# Fitting a minibinder to a RusA nuclease

How can a small protein cover a surface that is part greasy and part polar? This site sets a helix rich in alanine, valine and leucine beside loops bearing serine, glycine, asparagine and arginine. A binder has to cover the hydrocarbon while offering partners to any polar groups it takes out of water.

The target is a RusA family crossover junction endodeoxyribonuclease from Nocardiaceae, and the binder has 92 residues. Every structure and outcome here reflects a computed view of the interface, not a laboratory measurement.

Target sequence: MIQFFVAGHVGPQGSKSYKGHRGGKPVLVESSGRVKPWRAAVVAEALRHAGELLTGPVGVHAEFILPRPKSASAKAVISAARQIGDTDKLCRSTLDALSNVIYRDDCQVVDLRASKRVALPGETPGAHITITTVTEGASQ

Starting binder: DLEELRRRVEELARRIAEELRRRLPDYVVELEGVYIRAASDTIFIKVLRIFRRRGGELLFPAVMKLNREQLDRVSVEAAVEEYVEDVREADQ

Co-folded model of the target and the binder:
Amino acid sequence: MIQFFVAGHVGPQGSKSYKGHRGGKPVLVESSGRVKPWRAAVVAEALRHAGELLTGPVGVHAEFILPRPKSASAKAVISAARQIGDTDKLCRSTLDALSNVIYRDDCQVVDLRASKRVALPGETPGAHITITTVTEGASQ
Amino acid sequence: DLEELRRRVEELARRIAEELRRRLPDYVVELEGVYIRAASDTIFIKVLRIFRRRGGELLFPAVMKLNREQLDRVSVEAAVEEYVEDVREADQ
Repeated sequence: MIQFFVAGHVGPQGSKSYKGHRGGKPVLVESSGRVKPWRAAVVAEALRHAGELLTGPVGVHAEFILPRPKSASAKAVISAARQIGDTDKLCRSTLDALSNVIYRDDCQVVDLRASKRVALPGETPGAHITITTVTEGASQ
Repeated sequence: DLEELRRRVEELARRIAEELRRRLPDYVVELEGVYIRAASDTIFIKVLRIFRRRGGELLFPAVMKLNREQLDRVSVEAAVEEYVEDVREADQ
């Protein structure tokens, strides 16, 4: 079982797009090899826990902790349903980042559980990630 | 062959870190290391731990992911410009 917390602002990257540079950037981004900030945070933390690549079926559990709005009072209850980032897209970004770090290919993920919520006051935004190996056939 | 590949990736990482330090004089840039997954032909460059000030709070990690073919074509200048933009956006 591999378990860790990734600190950072979870997102598909959506806040970065410069509308004013609509002709200039896509090719440069691809040619640079830069990993976008959330995926970079996932890779950097996962590498600290990585051993040999897992080659069999795995389960992944992710709890996404979204940043609290700056204007929110400490006692306000903030709905995750109104925050940026569909849970499935956050999963795709995160699972893709774990490829070739923890496991070779995200097709190995046979069990995926995910949730999102807004950070409590004082809580660091990010994601709690748990990866487990799955034993097939023997325990049914 | 793997040792030569590691040496080339380490040199690229060093050049990126040096240029980031030049472009970001108000930050501390630490090169954490280089990871190579030989079985999957994936290269990771961990350029990363950019701090607001010496001994200050970690701003975020910077990571490159390259395959062997991309390694020969990477523009240090383009990579550095993208990371500088990321730092500026994160530091708002």

Each variant is made from, and compared with, the best design so far, called the template. Residues belong to the binder unless identified as the target's.

## 1. What do V63K and K65R do together?

The calculation strongly disfavors them. In the template, both positions lie on strand 4 and form backbone-to-backbone hydrogen bonds, Val63 with target Val35 and Lys65 with target Gly33. Val63 also nestles among the target's Val35, Ala40 and Val43.

The variant cannot be placed reliably on the target. A charge in that nonpolar patch is a plausible cause, though the two substitutions are not separated.

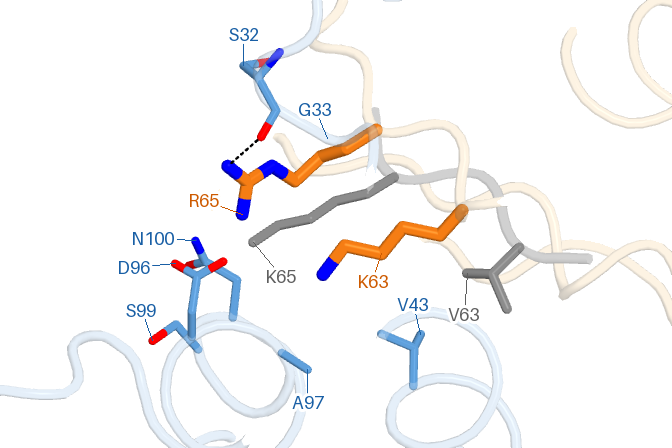
V63K and K65R, with old side chains in gray, new ones in orange, and target residues including Gly33, Val43 and Asn100 in blue. The close-ups each come from a single predicted structure, whose polar contacts are dashed; the description keeps to bonds found in a majority of the models.

## 2. How does F44K fare alongside L66F?

This pair is expected to hurt badly. Phe44, on strand 3, rests against the target's Val43, Asn100 and Val101, while Leu66, on strand 4, only grazes the target's Ser32 and Gly33. No dependable arrangement of the complex emerges afterward. Trading an aromatic contact for a charge may be costly, but the bulkier Phe66 could also contribute.

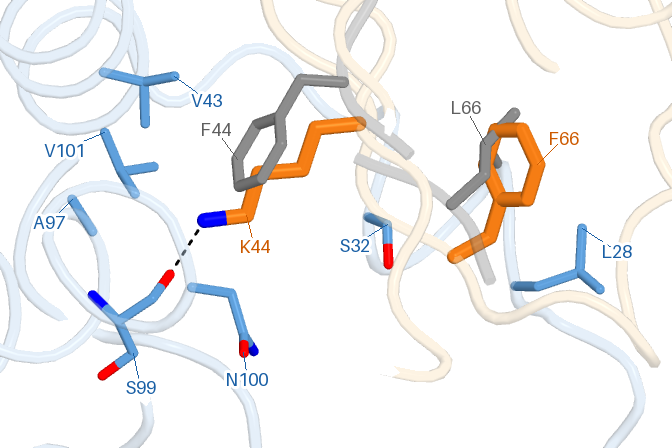
F44K and L66F, with target residues including Ser32, Val43, Asn100 and Val101.

## 3. What comes of A79V?

The modelled interface is about as good as before, and the template stays. Ala79, on helix 3, brushes target Ser32, and valine adds a faint contact with target Arg34. Elsewhere, Glu32 gains a salt bridge to target Arg48, while Lys46 leaves target Leu47 and Glu82 loses its hydrogen bond to target Ser32. These changes may roughly cancel.

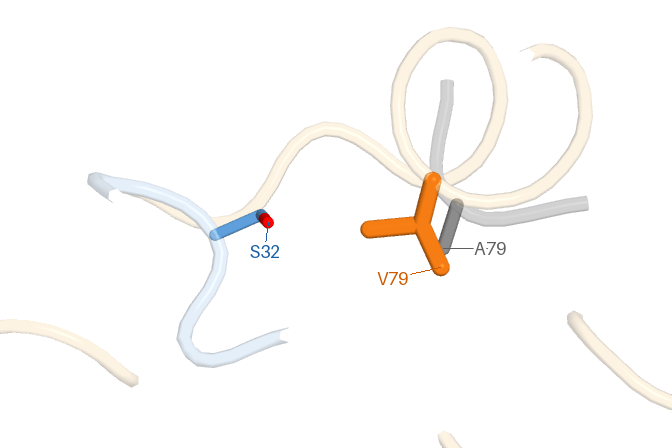
A79V beside target Ser32.

## 4. What is the effect of E89Y?

It is predicted to destabilize the complex. Glu89, on helix 3, lies against target Lys16, whereas the tyrosine meets target Gly33 in a shifted binding position. Val63 loses its backbone bond and packing with target Val35, and Lys46 parts from target Leu47. The new contact probably does not repay the disturbance to strand 4.

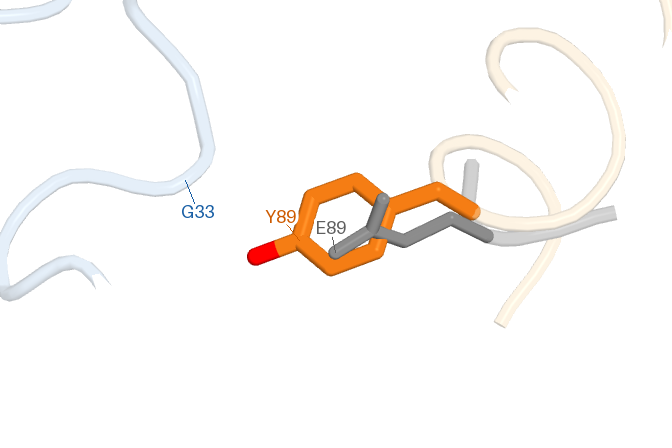
E89Y near target Gly33, with the old binder overlaid on the new pose.

## 5. What happens with R37A and L66S?

The modelled interface deteriorates sharply, leaving no trustworthy placement of the binder. Arg37, on strand 2, had hydrogen-bonded to the backbone of the target's Gly51, Asn100 and Val101, which alanine's methyl group cannot do. That loss is a likely factor, although serine also replaces the nonpolar Leu66 at the fringe of the target's Ser32 and Gly33.

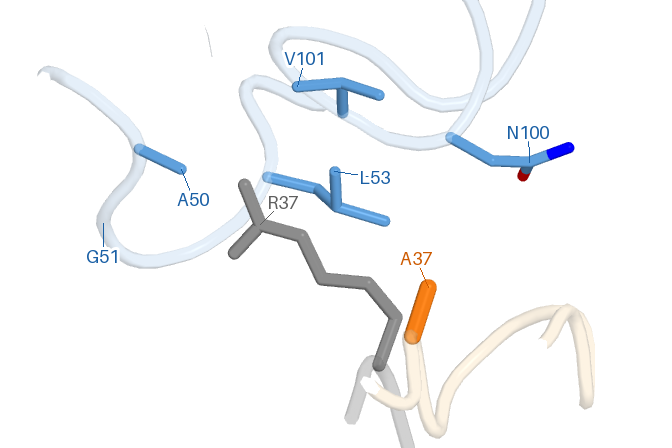
R37A, with target residues including Gly51, Asn100 and Val101.

## 6. How does Y83F compare with the template?

It is favored by the calculation and becomes the new template. This helix 3 position leans on target Arg34 with either ring, and only the hydroxyl disappears. The contacts do not explain the gain. One possibility is that the hydroxyl was partly buried without a good partner.

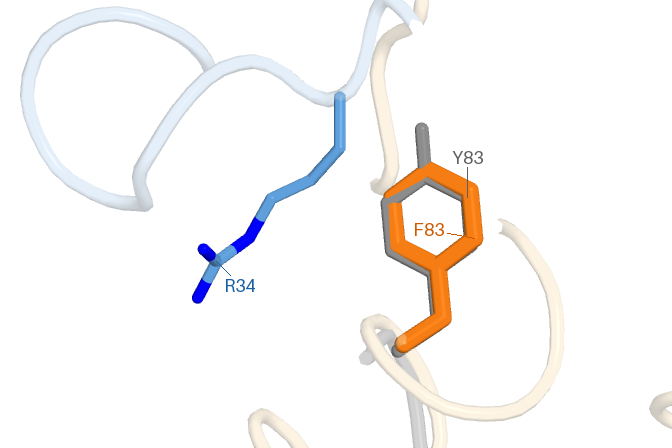
Y83F beside target Arg34.

## 7. What follows from I45Y and M64L?

The modelled interface improves, and both substitutions join Y83F in the template. Ile45, on strand 3, has no lasting contact with the target, but tyrosine reaches the target's Val43, Leu47 and Val101. On strand 4, Leu64 sits against target Gly33 as methionine did. Val47 also comes to rest on target Ala44, and Gln70 gains a hydrogen bond to target Ser31.

A broad ring over an aliphatic patch is an appealing explanation, but neither substitution is tested alone.

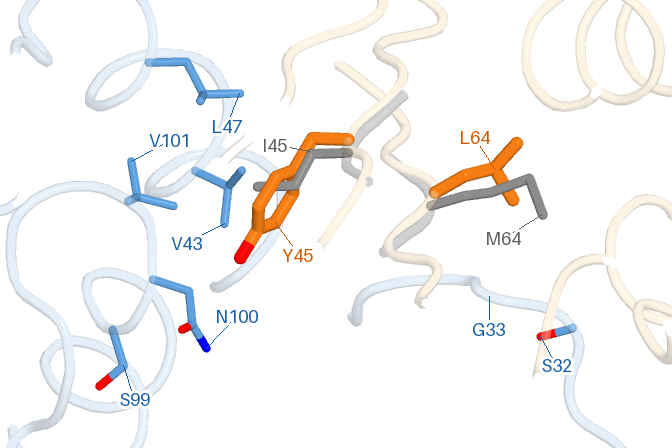
I45Y and M64L, with target residues including Gly33, Val43, Leu47 and Val101.

## 8. What does A78R do?

It is predicted to destabilize the complex greatly. Ala78, on helix 3, just reaches target Ser32, while arginine finds no consistent partner. Leu64 separates from target Gly33, Gln70 from target Ser31, and Asp86 from target Pro37. The long, charged side chain may disturb how the binder settles against this target loop.

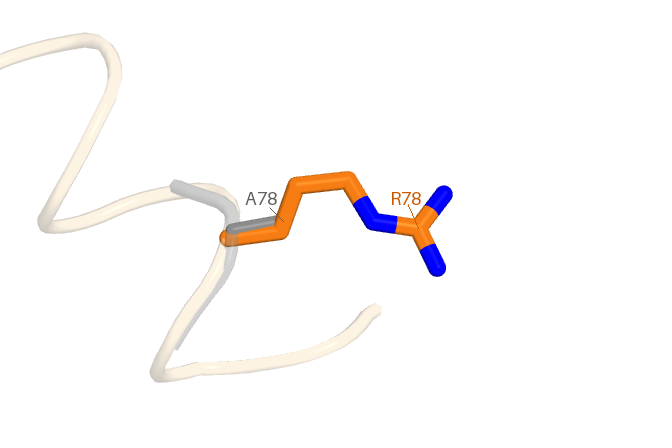
A78R, with the old binder overlaid on the new pose and no target residue close enough to draw.

## 9. What does the charge reversal E82R bring?

The calculation heavily disfavors it. Glu82, on helix 3, hydrogen-bonds to target Ser32 and lies along target Arg34, and arginine keeps neither contact. The binder shifts, breaking Val63's backbone bond and packing with target Val35 and pulling Leu64 off target Gly33.

Asp86 gains a salt bridge to target Lys36 and Val63 meets target Val43, but these do not compensate. Repulsion from target Arg34 is a reasonable inference.

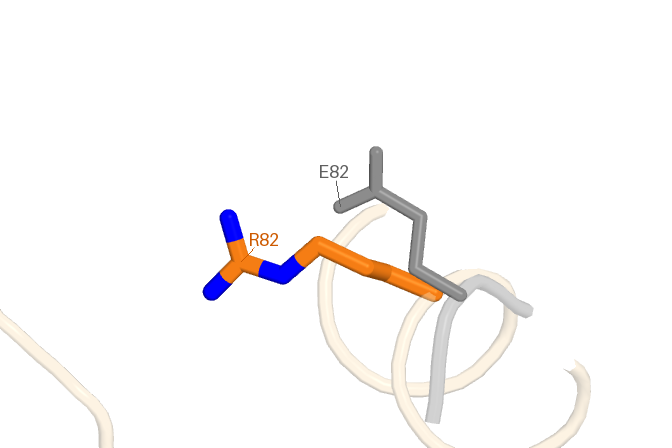
E82R, with the old binder superimposed on the new pose and no target residue within drawing range.

## 10. How does the complex respond to L66Q?

The modelled interface deteriorates markedly. Leu66 only skims target Gly33, and glutamine makes no steady contact at all. Other contacts also vanish: Val47 with target Ala44, Gln70 with target Ser31, and Asp86 with target Pro37. Leucine may support the binder's own shape here, which would also fit the outcomes of the pairs containing phenylalanine or serine at this position.

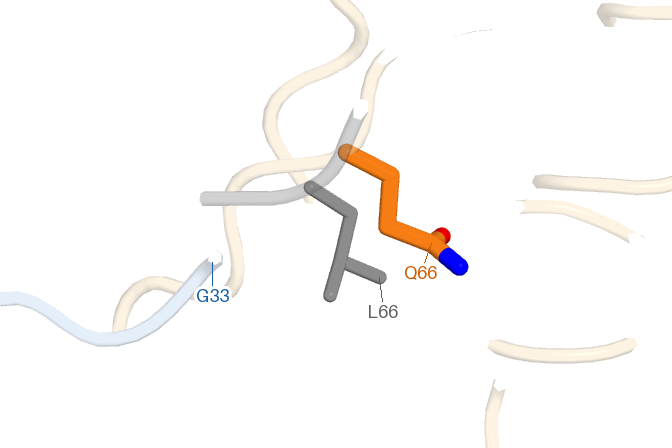
L66Q near target Gly33.

## 11. What about G55D with K65N?

Together they are expected to hurt. Loop position 55 has no regular target contact as either glycine or aspartate, and Asn65 retains the backbone bond to target Gly33. The visible loss lies elsewhere, in the salt bridge from Glu32 to target Arg48. Both substitutions make the binder more negative, but their own contacts do not explain the result.

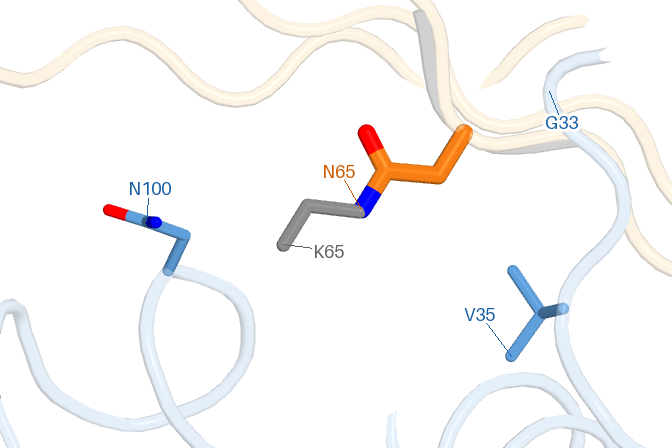
K65N, with the target's Gly33, Val35 and Asn100.

## 12. What does V63Q change?

This variant is strongly disfavored by the calculation. Val63 fits against the target's Val35 and Ala40 and pairs with the backbone of the former. Glutamine instead hydrogen-bonds to the backbone of target Ala40 and touches target Val43, giving up that pairing. Arg37 also loses its packing with target Asn100, and Gln70 its bond to target Ser31.

Together with the earlier lysine variant, this suggests that the spot suits a compact, nonpolar side chain.

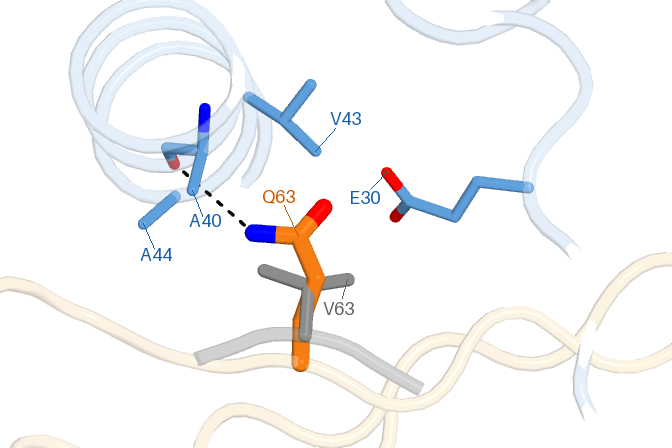
V63Q near target residues including Ala40 and Val43, with the old binder overlaid on the new pose.

## 13. How do A39G and A78R behave as a pair?

They are expected to hurt severely. Ala39, in a loop, sits against target Arg104, whereas glycine only brushes that residue and target Leu53. Arg78 keeps alanine's faint contact with target Ser32 and grazes target Val29. Ile43 loses touch with target Asn100, Leu64 with target Gly33, and Gln70 with target Ser31. Since A78R alone is already very damaging in the model, glycine's share is unknown.

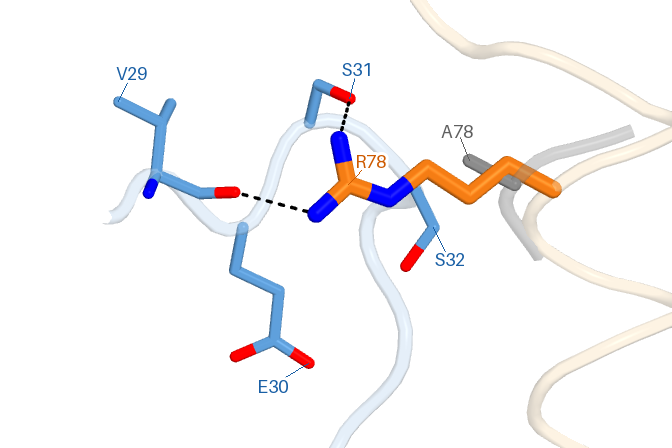
A78R, with the target's Val29, Glu30, Ser31 and Ser32.

## 14. Where do I43N and D86E lead?

The modelled interface deteriorates. Ile43, on strand 3, presses against target Asn100, which asparagine hardly reaches. On helix 3, Glu86 preserves aspartate's salt bridge to target Arg34 and its contact with target Pro37. Ala78 settles onto target Ser32, while Gln70 loses its bond to target Ser31. Looser packing at position 43 may be responsible, though the longer acid cannot be ruled out.

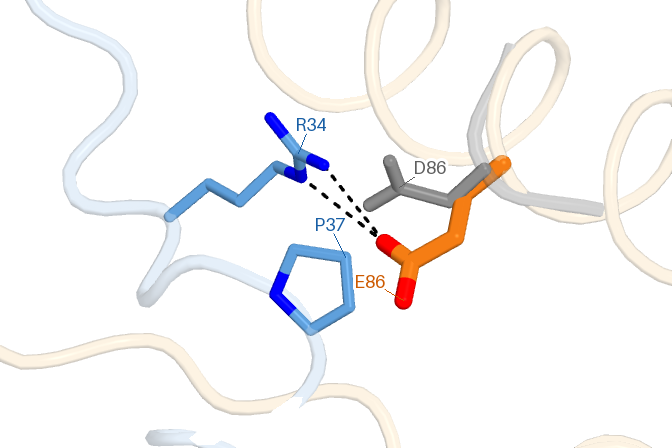
D86E, with the target's Arg34 and Pro37.

## 15. What results from V9A and R37K?

The pair is predicted to destabilize the complex substantially. Lys37 keeps arginine's hydrogen bonds to the backbone of the target's Gly51 and Val101, but rests on the latter instead of the target's Leu53 and Asn100. Glu89 gains contact with target Lys16, and Gln70's bond to target Ser31 breaks.

Position 9, on helix 1, has no steady target contact in either form. Arginine's flat, broad tip may fit better than lysine's amine, or the smaller Ala9 may weaken the binder's fold.

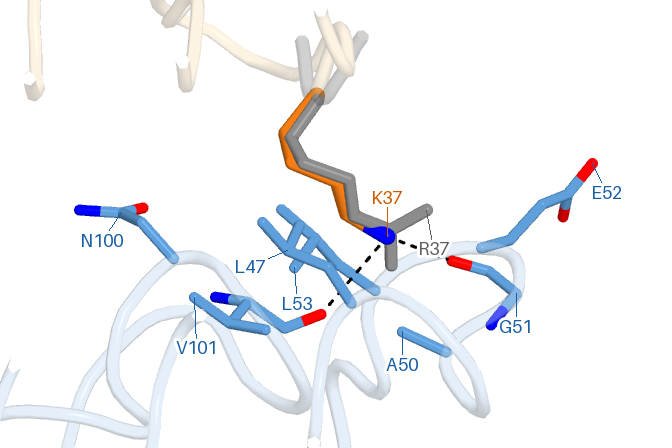
R37K, with target residues including Gly51, Leu53, Asn100 and Val101.

## 16. How does K65P play out?

It is expected to hurt a great deal. Lys65 bonds through its backbone to target Gly33, while proline loses that bond and lies against target Val35. The binder moves, parting Leu64 from target Gly33 and Gln70 from target Ser31. Proline lacks an amide hydrogen and restricts backbone shape, so it probably disrupts the pairing along strand 4.

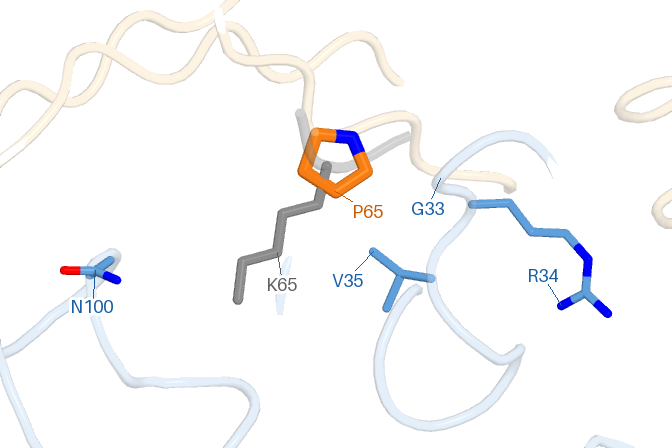
K65P, with the target's Gly33, Arg34, Val35 and Asn100.

## 17. What do A38R and A79V do in combination?

The calculation is essentially indifferent, so neither is carried forward. Position 38, on strand 2, makes only glancing contact with target Leu53 as either residue. Val79 sits more firmly against target Ser32 than alanine does, yet again brings no clear benefit. Both positions seem to have room for these larger side chains.

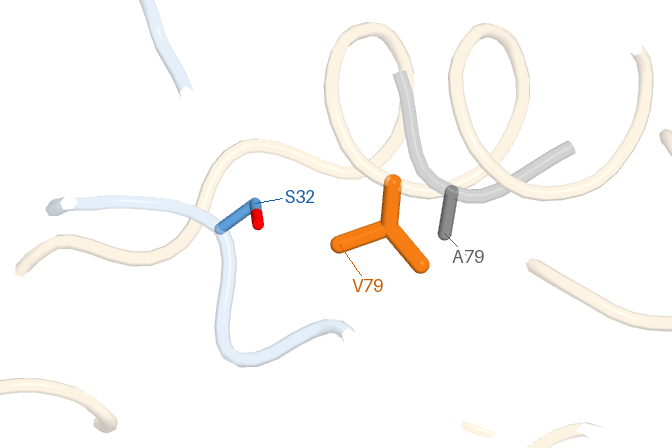
A79V next to target Ser32.

## Which design comes out best?

The seventh variant, carrying I45Y, M64L and Y83F, is the best overall. The calculation strongly favors it over the starting binder and predicts its interface with confidence.

Final binder: DLEELRRRVEELARRIAEELRRRLPDYVVELEGVYIRAASDTIFYKVLRIFRRRGGELLFPAVLKLNREQLDRVSVEAAVEEFVEDVREADQ

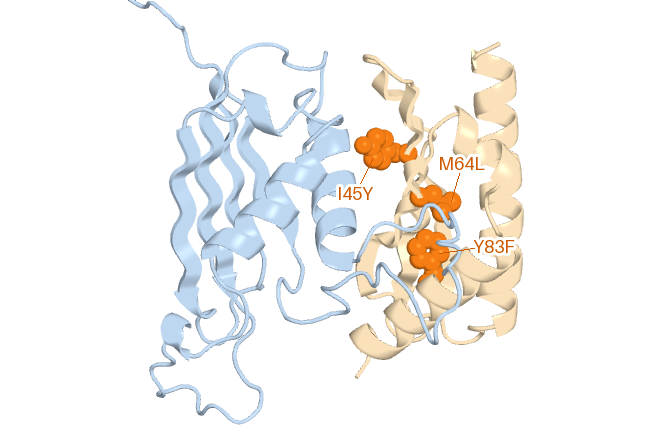
The whole final complex, with the target in pale blue, the binder in pale orange, and side chains that differ from the start as orange spheres.

## What does this target want from a binder?

The predictions favor a strand that pairs with the backbone of the target's Gly33 and Val35, through binder positions 65 and 63. Compact, nonpolar valine suits position 63, and position 65 needs a backbone free to hydrogen-bond.

They also favor nonpolar cover for the target's helix, supplied by Tyr45, Val47 and Pro61, although tyrosine's benefit is seen only together with Leu64. Nearby, the best design has Arg37 bonding to target backbone and Ile43 against target Asn100. Around target Arg34, the preferred arrangement is the acids Glu82 and Asp86 plus the plain aromatic ring of Phe83. Gln70's hydrogen bond to target Ser31 disappears in many disfavored variants, so it may signal a well-seated binder.

The predictions argue against long polar side chains at position 63, proline at 65, arginine at 78 or 82, and tyrosine at 89. They also favor keeping Leu66, even though it scarcely meets the target.